A binder for this site on the bacterial heat-shock protein Hsp90 must reconcile two kinds of chemistry. Acidic side chains, which are costly to remove from water unless they find polar partners, lie close to aromatic and aliphatic groups that favour burial. Substitutions in a nanobody were examined against this mixed surface, each design being made from the current lead and compared with it. No binding measurements were used here, and all structures and effects are predictions.

Target sequence: MKEITQIVQEMISAHSCYQGLKDAGQAYLDSIGTDMEKQAAKKLIEVTEDSVQSIDEVLEFFQSERGKQVFGEETAANLTKQAKEVKAKDGKYCFCPACTAGVELLKRKAEIL

Starting nanobody sequence: EVQLVESGGGLVQPGGSLRLSCAASGRSISYFVMAWYRQAPGKGRELVAGIRGEINTKYADSVKGRFTISRDNAKNTLYLQMNSLRPEDTAVYYCAAALKRPFYDFSLREDDIDYWGQGTLVTVSS

Here is the predicted structure of the unmutated complex.
């Protein structure tokens, strides 16, 4: 079983991690052992819940003209296929490293709140 | 397709307040980064505020502390609370939506905007 701090580190170290989430995660890690730890944990969970993307949101982008422009048509098509496979298996969330770690953190949020 | 319709503009005295609303139709605003832009007479259009989720926000320096952007996904509506209004806030205010990018992108460049509203005029004058 991974330590919660390891999950947070993996989430904020992911290339795909939103900067606001990186900041909240780092603030939490820096707060461990201080009077601010619970407040920082609460903030981290709020930002994580607000940042994790649904599979439907990312599928929409991968299929869009903007998505083809950003990733290129072949990559966007491959990402679309991956998103549809996740959805077909009843997956609810984006498969990127930051979202994967974020979902794991949210499942265990009671451990730090 | 998404349609954005602004409301709440009007004439207000310096120091006053207004609340702008942007009603979206066609699709849920949960798929979008939402923003307010404004264009003063004779000037280019500038970002006022943006919101990605419910709490991840950006503000132009000129409005920070005075304006608050928020969204209500259940009502499919974006808001801008404008307090302590000044004559230099006079502009046409535009609601804007950009499809959320995966993987950590909170871009609000004008070129990234997918849908624009028609605008609502705010005049701050004594």
């Amino acid at each position: 079983m991974k330590e919660i701090t390891q999950i947070v580190q993996e989430m904020i170290s992911a290339h795909s991690c939103y900067q606001g989430l990186k900041d909240a995660g780092q603030a939490y890690l820096d707060s461990i052992g201080t009077d601010m730890e619970k407040q920082a944990a609460k903030k981290l969970i709020e930002v994580t819940e607000d940042s994790v993307q649904s599979i439907d949101e990312v599928l929409e982008f991968f299929q869009s003209e903007r998505g083809k422009q950003v990733f290129g048509e072949e990559t966007a098509a491959n990402l679309t296929k991956q998103a549809k496979e996740v959805k077909a298996k009843d997956g609810k969330y984006c498969f990127c490293p930051a979202c994967t770690a974020g979902v794991e953190l949210l499942k265990r949020k009671a451990e730090i709140l | 397709e998404v349609q954005l319709v602004e409301s709440g503009g009007g004439l207000v005295q310096p120091g006053g307040s207004l609340r702008l609303s942007c009603a979206a139709s066609g699709r849920s605003i949960s798929y979008f980064v939402m923003a307010w832009y404004r264009q003063a007479p004779g000037k280019g259009r500038e970002l006022v505020a943006g919101i990605r989720g419910e709490i991840n926000t950006k503000y132009a320096d000129s409005v920070k502390g005075r304006f608050t952007i928020s969204r209500d996904n259940a009502k499919n509506t974006l808001y801008l609370q404008m307090n302590s209004l000044r004559p230099e806030d006079t502009a046409v205010y535009y609601c804007a939506a950009a499809l959320k990018r995966p993987f950590y992108d909170f871009s609000l460049r004008e070129d990234d905007i997918d849908y624009w509203g028609q605008g609502t005029l705010v005049t701050v004058s004594s």

Residues are numbered sequentially along each chain rather than by an antibody scheme. In the starting model, the binder's CDR1 loop met target Asp56, Glu57 and Glu60, while CDR2 lay around target Asp50. CDR3 reached target Tyr18, Phe61, Phe62, Arg66 and Phe71.

## Design 1: position 101

The substitution p.Arg101Trp in CDR3 was predicted to leave binding about the same, and the starting nanobody remained the current lead. Arginine had packed against target Phe61 and made a backbone hydrogen bond to target Gln53. Tryptophan lost that bond but touched both Phe61 and target Val70, so wider nonpolar contact may have compensated.

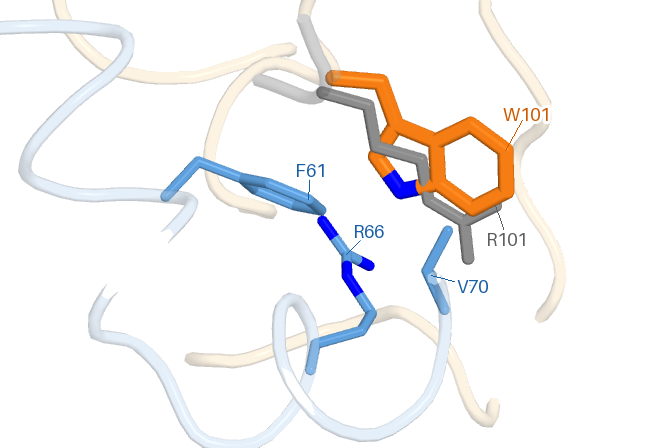
The substitution p.Arg101Trp beside target Phe61, Arg66 and Val70, with the old side chain in gray, the new in orange and target residues in blue. Each close-up shows one of several predicted models, with close polar atoms joined by dashes; only those that persist from model to model count as bonds in the text.

## Design 2: positions 53 and 55

Together, p.Gly53Asn and p.Ile55Arg in CDR2 were predicted to weaken binding. Binder position 53 only grazed target Asp50 in either form. Binder Ile55 had rested against target Glu46, Val47 and Asp50; arginine formed salt bridges with target Glu49 and Asp50 but packed only against the latter. Backbone hydrogen bonds from binder positions 54 and 55 to Asp50 also disappeared, suggesting that charge pairing did not repay the lost fit.

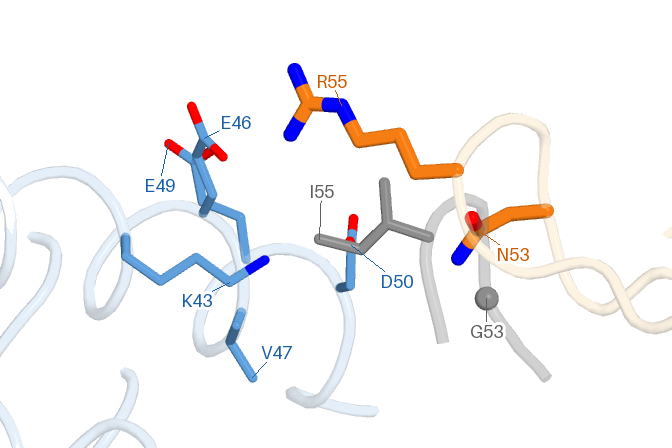
The substitutions p.Ile55Arg and p.Gly53Asn near target Glu46, Val47, Glu49 and Asp50.

## Design 3: position 113

In CDR3, p.Ile113Phe was predicted to be advantageous, and this design became the current lead. Both side chains made only marginal contact with target Arg66, so direct contacts did not explain the gain. Elsewhere, binder Asn56 acquired a hydrogen bond to target Ser51, while binder Asp112 lost its backbone bond to Arg66.

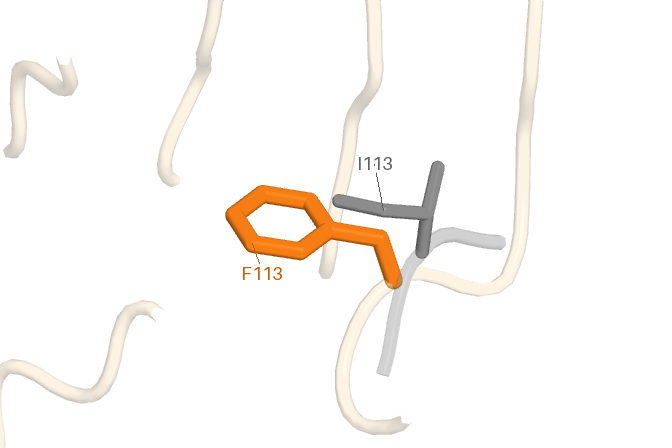
The substitution p.Ile113Phe, with no target residue near enough to be drawn.

## Design 4: positions 103 and 111

Combining p.Phe103Gly and p.Asp111Glu in CDR3 was predicted to strengthen binding, and both were carried forward. Glycine gave up the ring's packing against target Phe62, Phe71, Cys94 and Cys96, and kept a backbone hydrogen bond to target Gln53 though not to Ser16. Binder position 111 retained its backbone bond to target Arg66. Binder Tyr104 gained contact with target Tyr18, hinting that the loop settled better, although neither substitution could be credited alone.

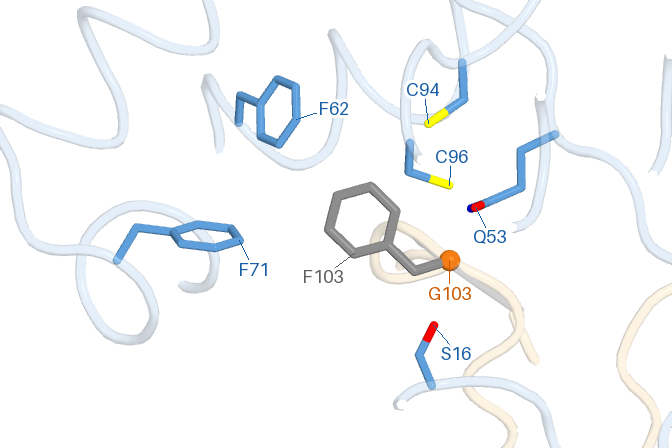
The substitution p.Phe103Gly among target Ser16, Gln53, Phe62, Phe71, Cys94 and Cys96.

## Design 5: positions 101 and 107

The CDR3 pair p.Arg101Pro and p.Ser107Gly was predicted to be damaging. Proline preserved the contacts with target Gln53 and Phe61, and binder position 107 had no persistent partner before or after. The losses lay farther away, including a hydrogen bond from binder Asn56 to target Tyr18. Either substitution could have altered the loop's preferred shape.

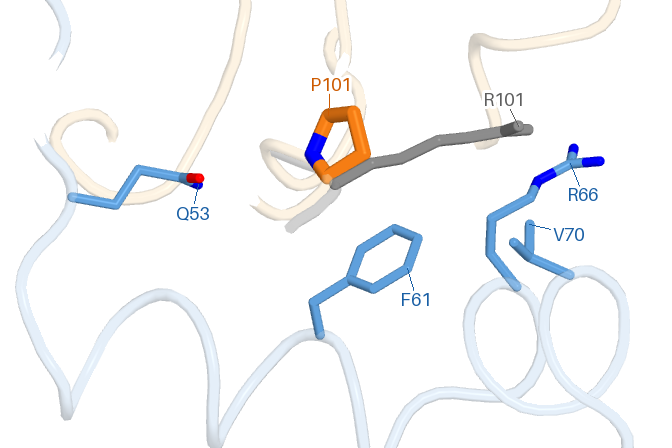
The substitution p.Arg101Pro with target Gln53, Phe61, Arg66 and Val70.

## Design 6: positions 55 and 106

Weaker binding was predicted for p.Ile55Thr in CDR2 combined with p.Phe106Met in CDR3. Threonine added a hydrogen bond to target Asp50 but lost target Val47, while methionine scarcely reached target Tyr18, against which phenylalanine had packed. Both substitutions thus reduced nonpolar contact, and either might have been responsible.

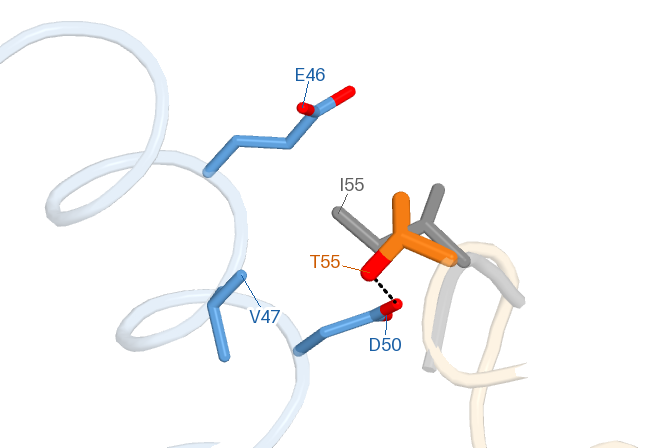
The substitution p.Ile55Thr beside target Glu46, Val47 and Asp50.

## Design 7: position 103

The single substitution p.Gly103Leu was predicted to weaken binding. Leucine kept the backbone bond to target Gln53 and added contact with target Cys96. However, neighbouring binder Tyr104 lost its packing against target Cys17 and Tyr18, along with its main-chain hydrogen bond to Tyr18. The new contact apparently came at the expense of more useful ones.

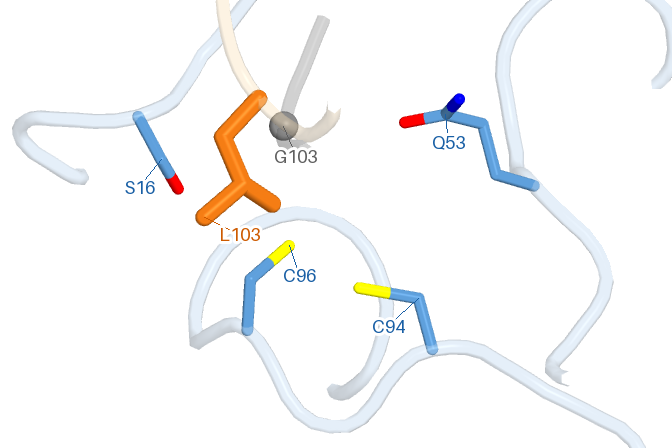
The substitution p.Gly103Leu near target Ser16, Gln53, Cys94 and Cys96.

## Design 8: position 101

A damaging effect was predicted for p.Arg101Leu. Leucine maintained the contacts with target Gln53 and Phe61 and removed a positive charge from beside target Arg66, which gained a salt bridge with binder Asp112. Yet binder Tyr104 and Phe106 lost interactions with target Tyr18, and binder Asn56 lost its hydrogen bond to target Asp50. These losses may have outweighed any relief of repulsion.

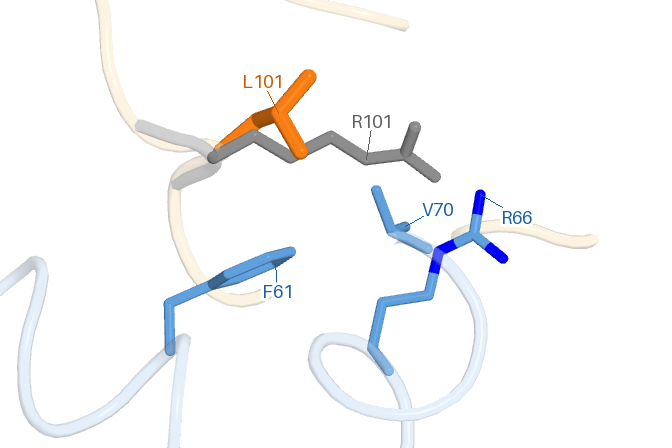
The substitution p.Arg101Leu with target Phe61, Arg66 and Val70.

## Design 9: position 101

Reversing the charge through p.Arg101Asp was predicted to weaken binding greatly. Aspartate formed a salt bridge with target Arg66 and still touched target Phe61, but binder positions 101 and 103 both lost their backbone bonds to target Gln53. Pairing so short a side chain with Arg66 may have drawn the loop out of register.

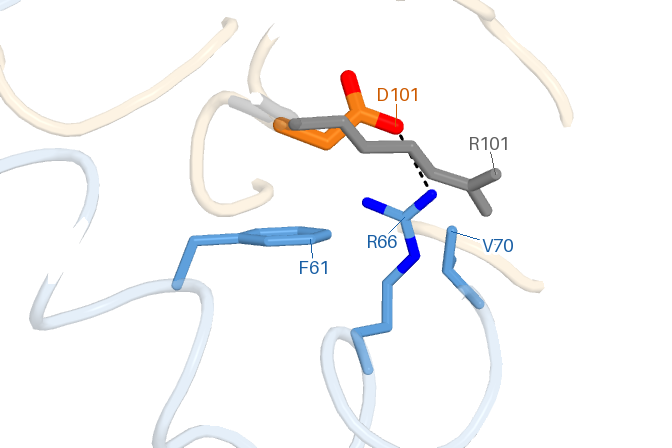
The substitution p.Arg101Asp beside target Phe61, Arg66 and Val70.

## Design 10: position 101

With p.Arg101Glu, binding was predicted to weaken, though less than with aspartate. The longer acid paired with target Arg66 while retaining the contacts with target Gln53 and Phe61. As with leucine, however, hydrogen bonds from binder Asn56 to target Asp50 and from binder Tyr104 to target Tyr18 were lost. Local charge complementarity again seemed insufficient.

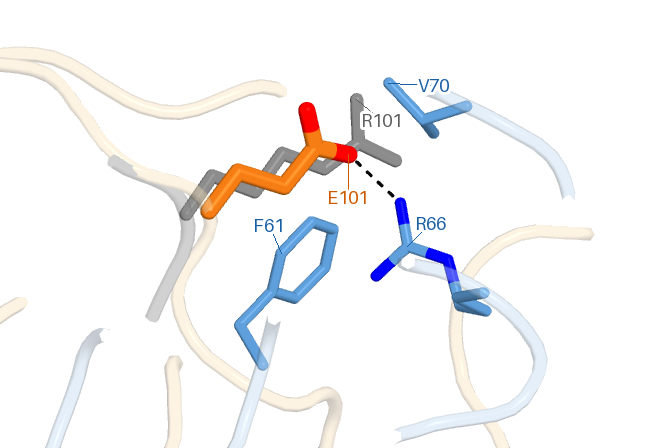
The substitution p.Arg101Glu near target Phe61, Arg66 and Val70.

## Design 11: position 102

The CDR3 substitution p.Pro102Asn was predicted to be tolerated, without displacing the current lead. Proline had lain against target Phe61, Phe62 and Phe71, whereas asparagine met only Phe62. The contacts did not explain why this loss of packing cost so little.

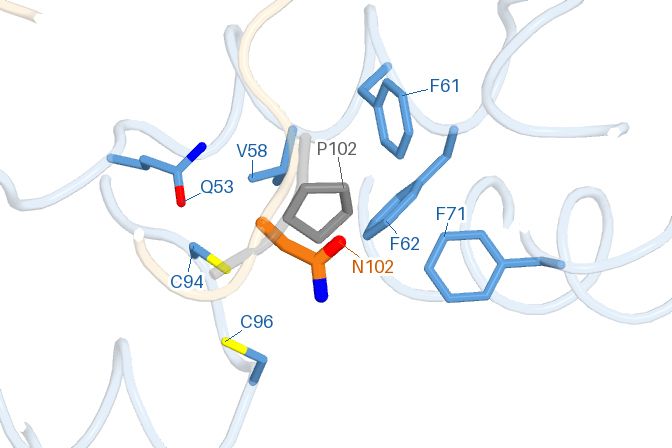
The substitution p.Pro102Asn among target residues including Phe61, Phe62 and Phe71.

## Design 12: positions 55 and 102

Introducing p.Ile55Asn with p.Pro102Ile was predicted to be severely damaging. Binder Asn55 merely brushed target Glu46 and Asp50, and binder positions 54 to 56 all lost hydrogen bonds to Asp50. Binder Ile102 kept target Phe62 but exchanged Phe61 and Phe71 for target Val58 and Cys94. Disturbing CDR2 and CDR3 at once may account for the size of the effect.

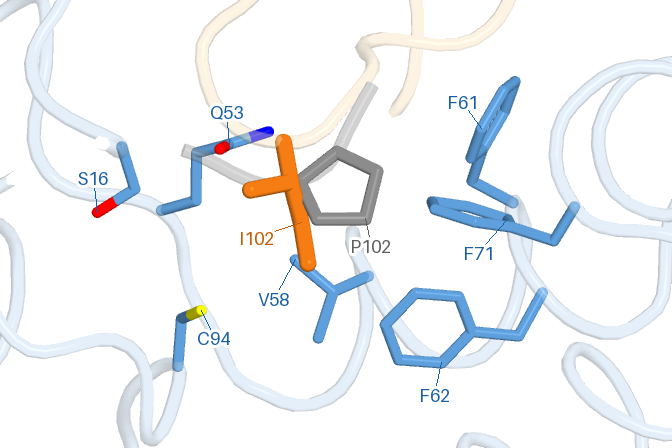
The substitution p.Pro102Ile with target residues including Val58, Phe61, Phe62, Phe71 and Cys94.

## Design 13: position 105

Stronger binding was predicted for p.Asp105Tyr in CDR3, which entered the current lead. Neither residue did more than graze target Ser16, and binder Arg27 lost its packing against target Glu60, so the contacts offered no explanation. Removing a negative charge near an acidic target may have helped.

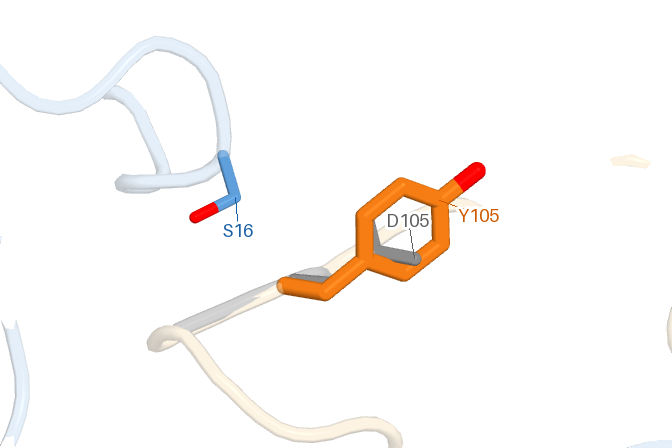
The substitution p.Asp105Tyr beside target Ser16.

## Design 14: position 104

The CDR3 substitution p.Tyr104Met was predicted to be roughly neutral and was not retained. Tyrosine occupied a pocket formed by target Met11, Tyr18, Leu21, Ser51, Ala98 and Cys99. Methionine reproduced most of this packing, added target Val52 and kept the backbone bonds to target Tyr18 and Gln53, but lost the side-chain hydrogen bonds to the backbone of Ala98 and Cys99. Filling the pocket therefore appeared to matter more than the hydroxyl group.

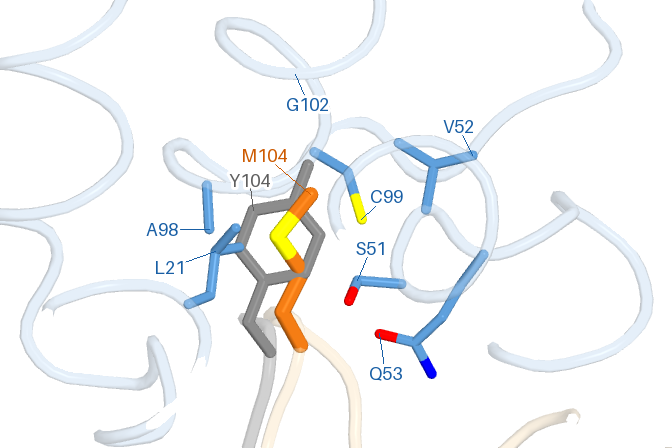
The substitution p.Tyr104Met among target residues including Leu21, Ser51, Val52, Ala98 and Cys99.

## Design 15: position 101

Removing the side chain through p.Arg101Gly was predicted to weaken binding sharply. The backbone bond to target Gln53 survived, but target Phe61 lost its packing with both this position and binder Leu99, despite a new contact with binder Tyr105. Since only tryptophan had matched arginine, a large side chain here probably helped to seat the loop.

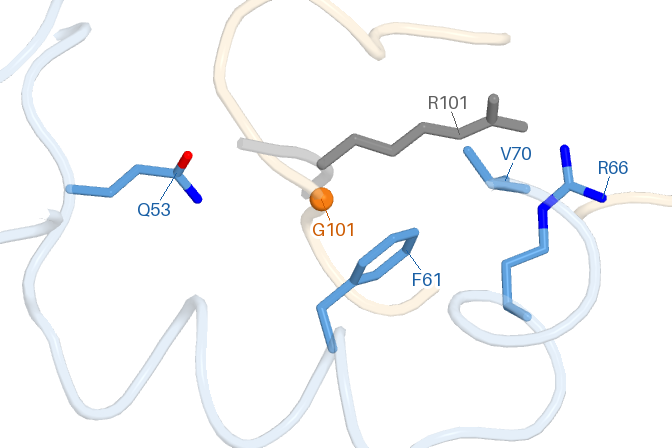
The substitution p.Arg101Gly near target Gln53, Phe61, Arg66 and Val70.

## Design 16: position 103

Little change in binding was predicted for p.Gly103Arg, and glycine stayed in the current lead. Of glycine's backbone bonds to target Ser16 and Gln53, arginine kept the former, and it added contact with target Cys96. Binder Tyr104 lost its packing against target Tyr18 but retained their main-chain bond, which may explain why arginine fared better than leucine had in an earlier lead.

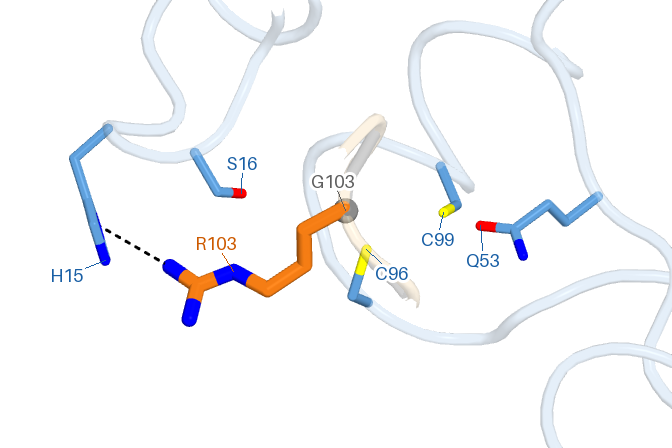
The substitution p.Gly103Arg with target His15, Ser16, Gln53, Cys96 and Cys99.

## Design 17: positions 52 and 55

In CDR2, p.Arg52Leu and p.Ile55Phe were jointly predicted to be damaging. Leucine replaced arginine's hydrogen bonds to target Ser51 and Gln53 with packing against target Tyr18. Phenylalanine held target Glu46 and Asp50 but missed Val47. Lost polar bonds, a poorly fitting ring or both could have caused the decline.

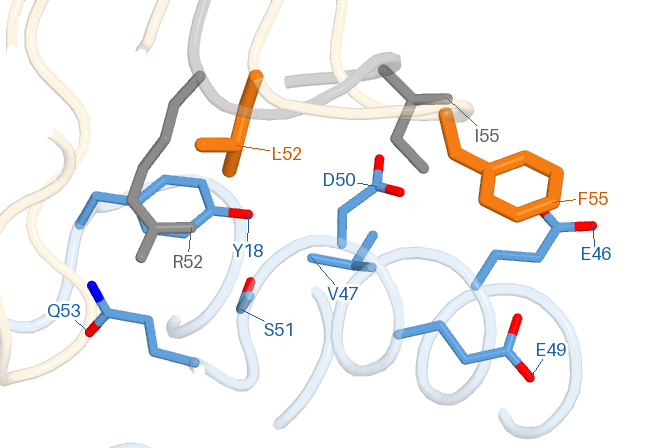
The substitutions p.Ile55Phe and p.Arg52Leu near target Tyr18, Glu46, Val47, Asp50, Ser51 and Gln53.

## Design 18: position 55

On its own, p.Ile55Asn was predicted to weaken binding. Asparagine hydrogen-bonded to target Lys43 and Asp50 and still packed against target Val47 and Asp50, but no longer against Glu46. Of the residues examined here, only isoleucine packed against Glu46, Val47 and Asp50 together, suggesting that its shape was worth more than added polar bonds.

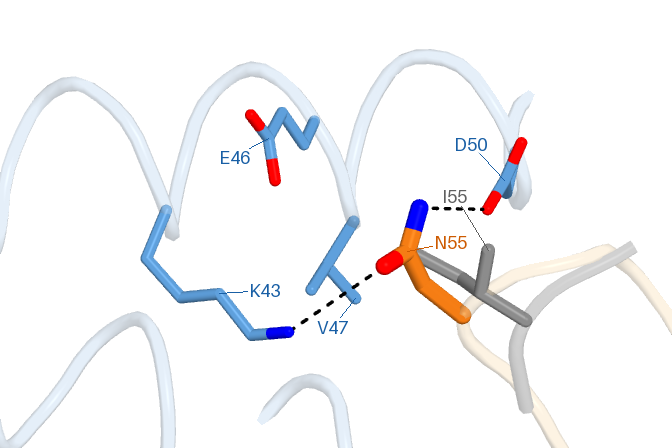
The substitution p.Ile55Asn beside target Lys43, Glu46, Val47 and Asp50.

## The resulting nanobody and the preferences of the site

Design 13 was the best overall, carrying p.Phe103Gly, p.Asp105Tyr, p.Asp111Glu and p.Ile113Phe. It was predicted to be far more favourable for binding than the starting nanobody, and its interface was modelled with confidence.

Final sequence: EVQLVESGGGLVQPGGSLRLSCAASGRSISYFVMAWYRQAPGKGRELVAGIRGEINTKYADSVKGRFTISRDNAKNTLYLQMNSLRPEDTAVYYCAAALKRPGYYFSLREEDFDYWGQGTLVTVSS

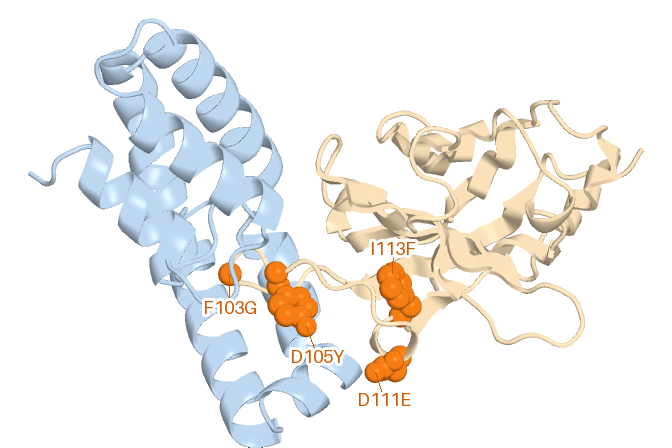
The whole final complex, with the target in pale blue, the binder in pale orange and side chains that differ from the start as orange spheres.

The predictions favoured an interface carried by CDR3 and CDR2. In CDR3, they favoured a large side chain at binder position 101 against target Phe61, and a pocket-filling tyrosine or methionine at 104 with its backbone bonded to target Tyr18 and Gln53. Binder position 102 accepted proline or asparagine, and 103 glycine or arginine. Aromatic residues were preferred at binder positions 105 and 113, although they hardly touched the target. In CDR2, isoleucine was preferred at 55, amid backbone bonds to target Asp50. Salt bridges from binder Arg27, Lys100 and Asp114 to target Glu60, Glu57 and Arg66, respectively, were also present, but those binder residues were never varied.

The predictions disfavoured smaller or acidic residues at binder position 101, leucine at 103 and asparagine at 55. More generally, they argued against gaining a local salt bridge or hydrogen bond at the cost of the packing and backbone bonds that held the two loops against the target.